The binder covers a mostly helical surface on a DUF222 domain-containing protein from Corynebacterium sp. CNJ-954, spanning the target's N-terminal helix, two further helices and the loop between them.

Target sequence: MSDHYDELLEQVIRRVDSSGSLGKAEIAALSFWKRLNANTRWASALLVRPDAEVHAVTARVVAAARDRSVPTPDAASAALELLAVLPGFKARGPLASAVLLAAAPDRMAVYDRRARAGLARIDCPLVGTSRVYVRYITLVETLADQVNARGYQWTARDVDKALYWLGG

Starting binder, an 83-residue minibinder: EEEEEEEILRFAKEILEKIKEIIKKEGSPEILADLFLKSYVETIEKARSSISSSPESSEDLIDRIGDLYAKVLLELLDEIEKN

The binder's helix 2 runs past target K24, T40, W42 and L47, while its helix 3 lies along target Y5, L8, F32 and R15. Every structure and effect described here comes from computational prediction, and none is measured. Each variant is built on, and compared with, the best design so far, called the template. Mutations are always in the binder.

With V41I, I44V and I62L, predicted affinity increases over the starting design. On helix 2, the longer I41 settles against target T40, A43 and S44, which valine only grazed, and V44 keeps the contact with target T40. On helix 3, L62 largely withdraws from target N37 and A38. Better filling at position 41 is a plausible cause, though it is not isolated. All three mutations enter the template.

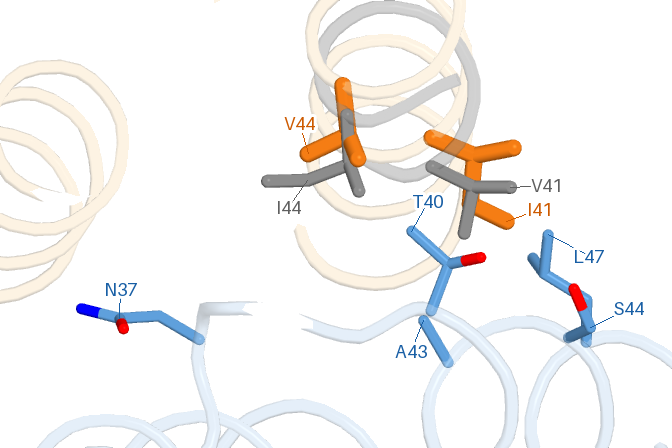
V41I and I44V near target T40, A43 and S44, with old side chains gray, new ones orange and target residues blue. The close-ups each come from a single predicted structure, whose polar contacts are dashed; a bond that most other predictions lack is treated as absent in the text.

The variant with P29A, D34N and D78K is a predicted improvement on the template. K78 trades a hydrogen bond to target Q11 for a salt bridge with target E7. N34 holds target K24 by a hydrogen bond in place of a salt bridge, and position 29 remains peripheral. The new charge pair may help, and all three mutations carry forward.

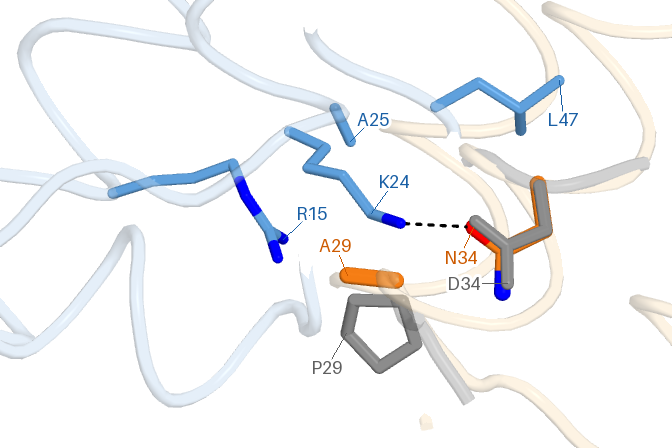
D34N and P29A with target R15, K24, A25 and L47.

The binder bearing A70G, L77V and I80V is predicted to stick much less well than the template. G70 loses alanine's packing on target Y5 and F32, and V77 pulls back from target Q11 and R15; position 80 hardly participates either way. Thinner packing along helix 3 probably contributes, as may glycine's tendency to loosen helices.

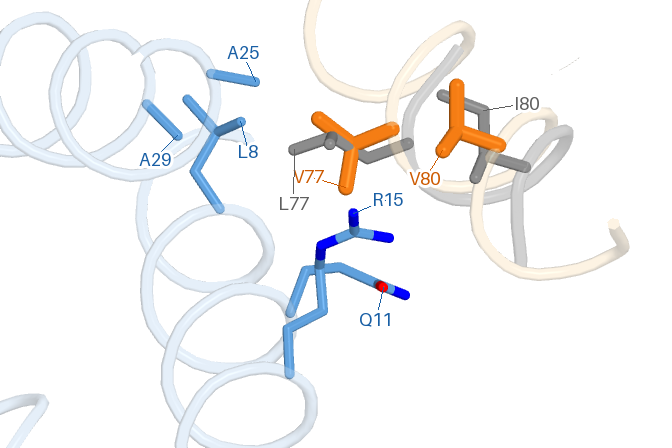
L77V and I80V with target L8, Q11 and R15.

As a result of E30R, much of the predicted affinity is lost. Binder E30 sits close to the like-charged target D51, so arginine looks attractive on paper. Yet R30 only rests against D51, forming no salt bridge. The contacts do not explain the drop.

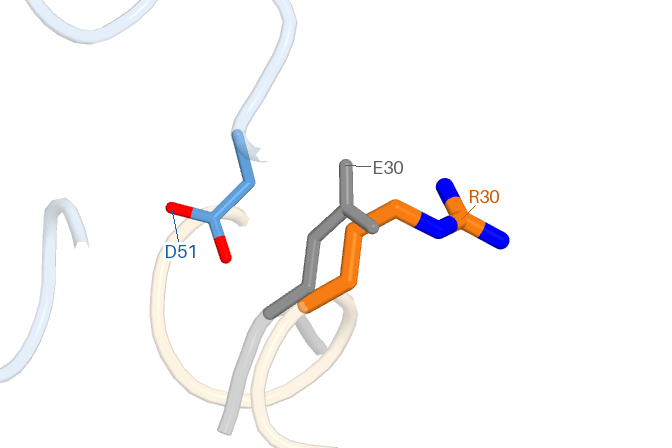
E30R beside target D51.

Together, A33F, Y40V and L74N are expected to weaken the complex greatly. The variant has no reliable modelled placement, so only the old contacts can guide us. Binder A33 fits against target K24 and A25, where a ring may be too large. Binder Y40 packs on target F32 and hydrogen-bonds to target N37, while binder L74 covers target H4, E7 and L8. Any of these mutations could be responsible.

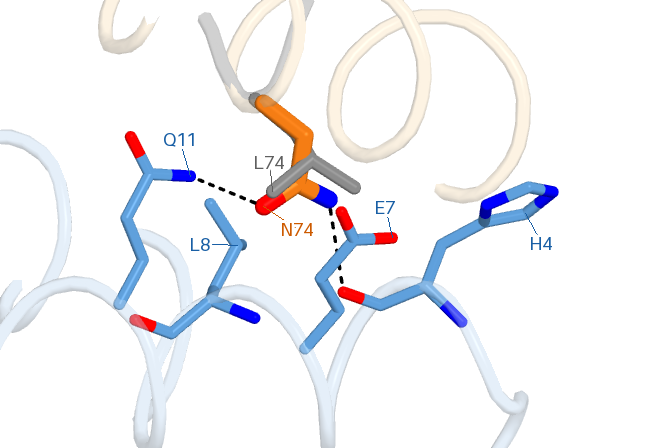
L74N with target H4, E7, L8 and Q11.

Following L73A, predicted affinity falls sharply. The leucine on helix 3 reaches target L8, A28 and A29, whereas alanine reaches only A29. Binder A70 also loses contact with target F32. This single mutation suggests that the nonpolar patch needs a side chain long enough to fill it.

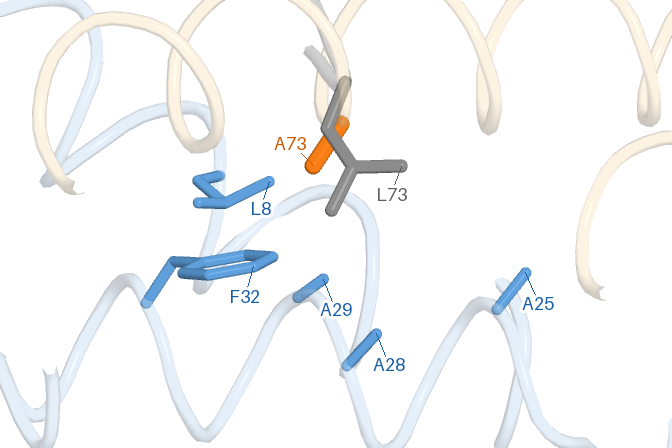
L73A among target L8, A28, A29 and F32.

The reversion N34D brings essentially no predicted change from the template. Aspartate restores the salt bridge with target K24, and both residues pack on target L47. Either polar partner seems to satisfy the lysine, so the earlier gain probably owed little to D34N. The template keeps N34.

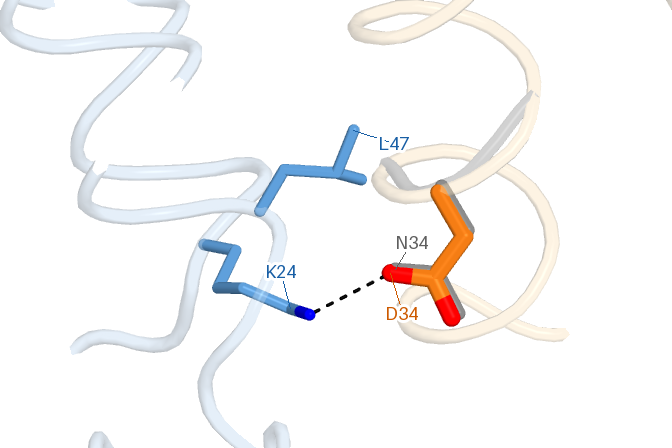
N34D with target K24 and L47.

A binder carrying I41V, S49K and G66I is predicted to stick about as well as the template. V41 gives up packing on target S44, while I66 packs on target F32 and N37, which glycine scarcely met. Position 49 has no lasting target contact. A loss and a gain may cancel here, and the template stays as it is.

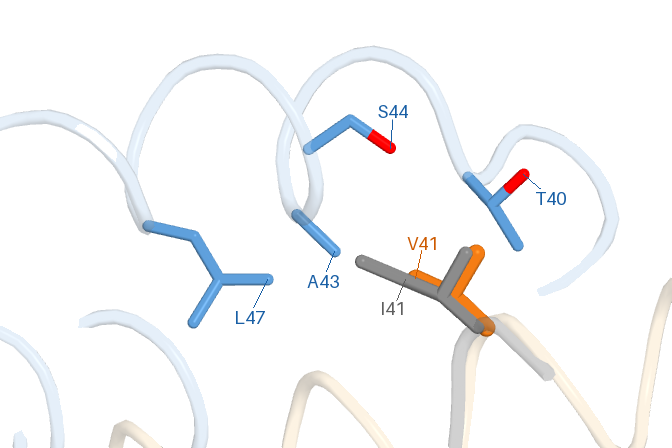
I41V with target T40, A43, S44 and L47.

With A29E, A70W and K78L, the modelled binder gives up a great deal of affinity. E29 forms a salt bridge with target R15 but also approaches the negatively charged target E26. L78 forfeits the bridge to target E7. W70 adds target H4 and L8 to alanine's contacts, while binder L74 loses H4, perhaps displaced by the ring. Extra contacts do not guarantee a better fit.

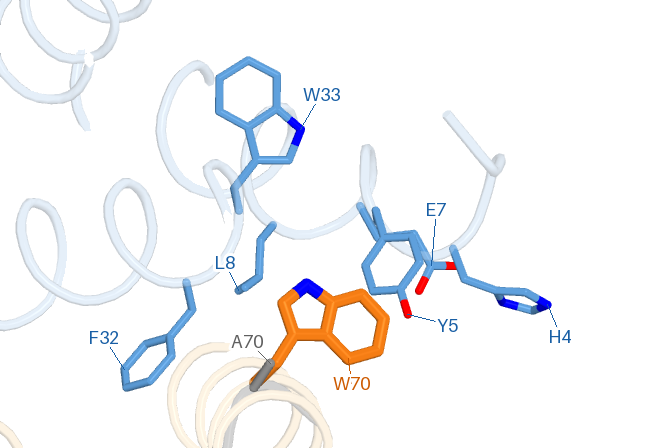
A70W among target H4, Y5, L8 and F32.

The combination of L37W, L77D and E81Y is expected to weaken the complex severely, and it yields no trustworthy bound structure. In the template, binder L37 nestles against target W42, A43 and L47, where tryptophan may not fit. The other mutations replace a leucine packed on target Q11 and R15 and remove a salt bridge to target R14. Their separate costs are unknown.

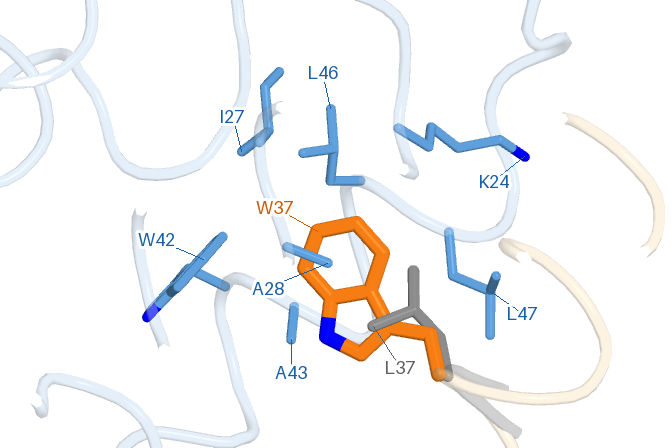
L37W with target W42, A43, L46 and L47.

Predicted affinity after E30Q, Y69D and L74G decreases steeply, again with an uncertain placement. Q30 removes the charge beside target D51. D69 puts a charge where tyrosine packed on target F32, and G74 strips away the side chain covering target L8. Losing that nonpolar packing is a likely, though unproven, explanation.

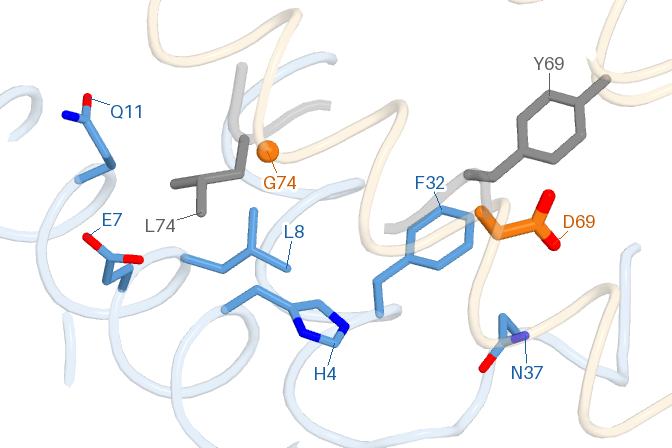
L74G and Y69D near target H4, L8 and F32, with the variant laid onto the template's pose.

The variant with E30R, K38A and E81D is a large predicted regression from the template. R30 now barely reaches target D51, and position 38 stays marginal to target L47. D81 keeps the hydrogen bond to target Q11 and moves its salt bridge from target R14 to R15. Since E30R was damaging alone, this result says little about its companions.

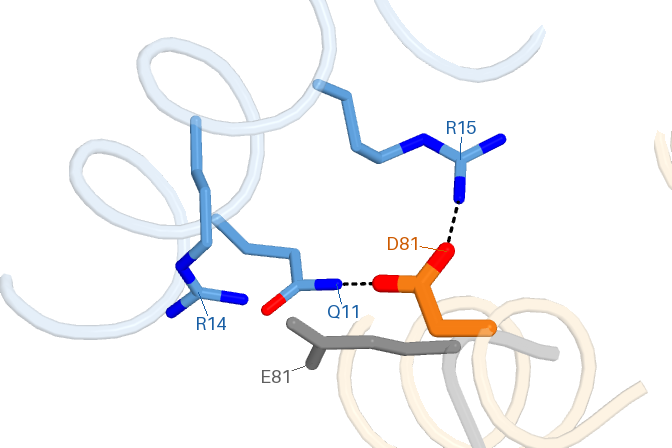
E81D with target Q11, R14 and R15.

The binder bearing R10K, G66I and E81D is predicted to stick better than the template. K10, on helix 1, makes no sustained target contact. I66 again packs on target F32 and N37, D81 pairs with and rests against target R15, and binder D63 gains a salt bridge with target R35. The result fits the idea that I41V masked a benefit from G66I, but credit cannot be assigned. All three mutations join the template.

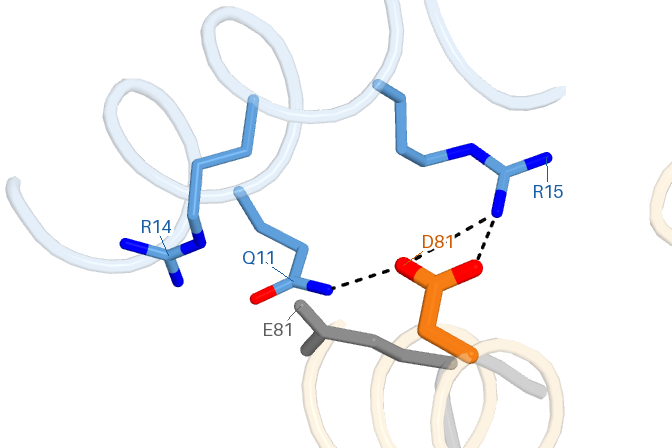
E81D beside target Q11, R14 and R15.

As a result of I41N, a large share of predicted affinity is lost. Asparagine still touches target T40 and makes a hydrogen bond to target S44, but gives up isoleucine's packing on target A43 and S44. Binder Y40 also loses target W42. Apparently the hydrogen bond cannot repay the loss of nonpolar contact.

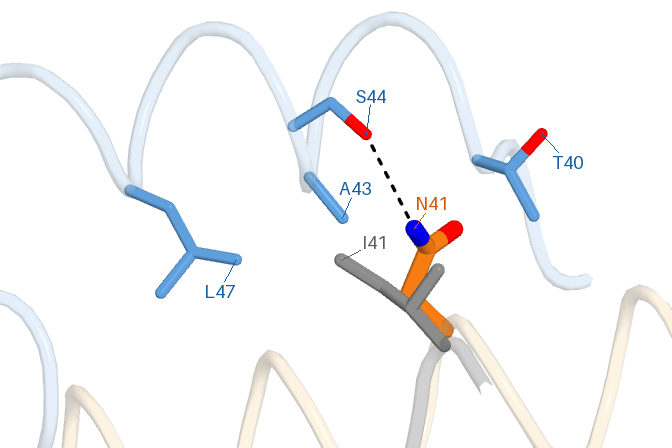
I41N with target T40, A43, S44 and L47.

A70V is expected to strengthen the complex. Valine keeps alanine's packing on target Y5 and F32 and extends it to target H4 and L8. Tryptophan reached the same residues, but here binder L74 retains its contact with H4. A modest increase in size seems to fill the space without crowding, and V70 enters the template.

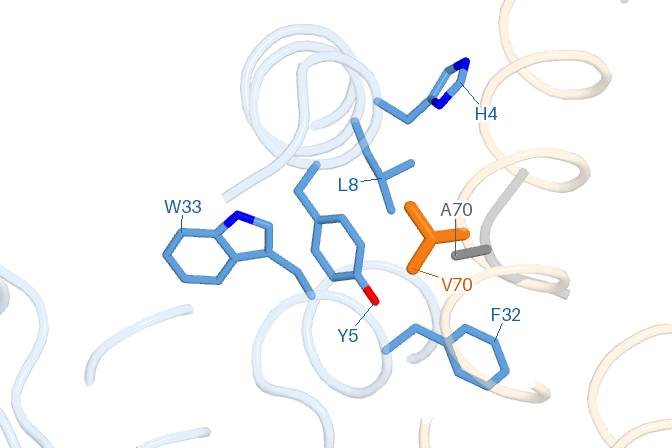
A70V among target H4, Y5, L8 and F32.

This last variant is the best overall, with a confidently modelled interface and far better predicted binding than the start. It carries R10K, P29A, D34N, V41I, I44V, I62L, G66I, A70V, D78K and E81D.

Final binder: EEEEEEEILKFAKEILEKIKEIIKKEGSAEILANLFLKSYIETVEKARSSISSSPESSEDLLDRIIDLYVKVLLELLKEIDKN

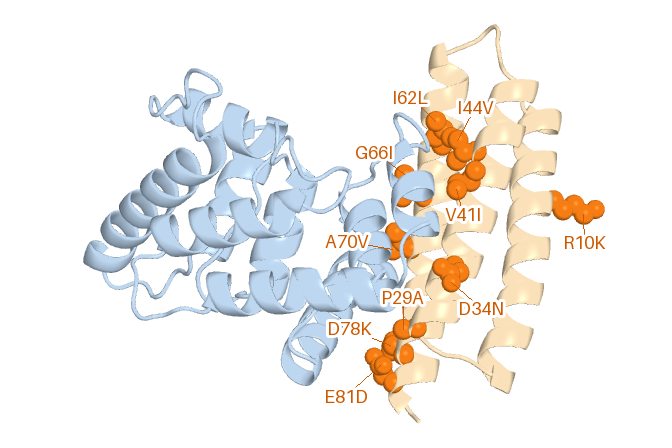
The whole final complex, with the target pale blue, the binder pale orange and side chains that differ from the start as orange spheres.

The predictions favor well-fitted nonpolar side chains on two target patches. Around target Y5, L8, A29 and F32, the clearest preferences are binder V70 and L73, supported less directly by I66, Y69 and L74. Around target W42, A43 and L47, they favor binder I41, with L37 and Y40 retained but never changed alone.

At the edges, the favored design pairs binder D63 and D67 with target R35, binder K78 with target E7, and binder D81 with target R15, against which binder L77 also packs. Binder position 34 can offer either asparagine or aspartate to target K24.

The predictions argue against shortening binder L73, placing a polar asparagine at 41, or putting arginine at 30, despite the nearby negative charge. With less certainty, since these mutations came in groups, they also discourage glycine at 70 or 74, bulky rings at 33, 37 or 70, and aspartate at 69 or 77.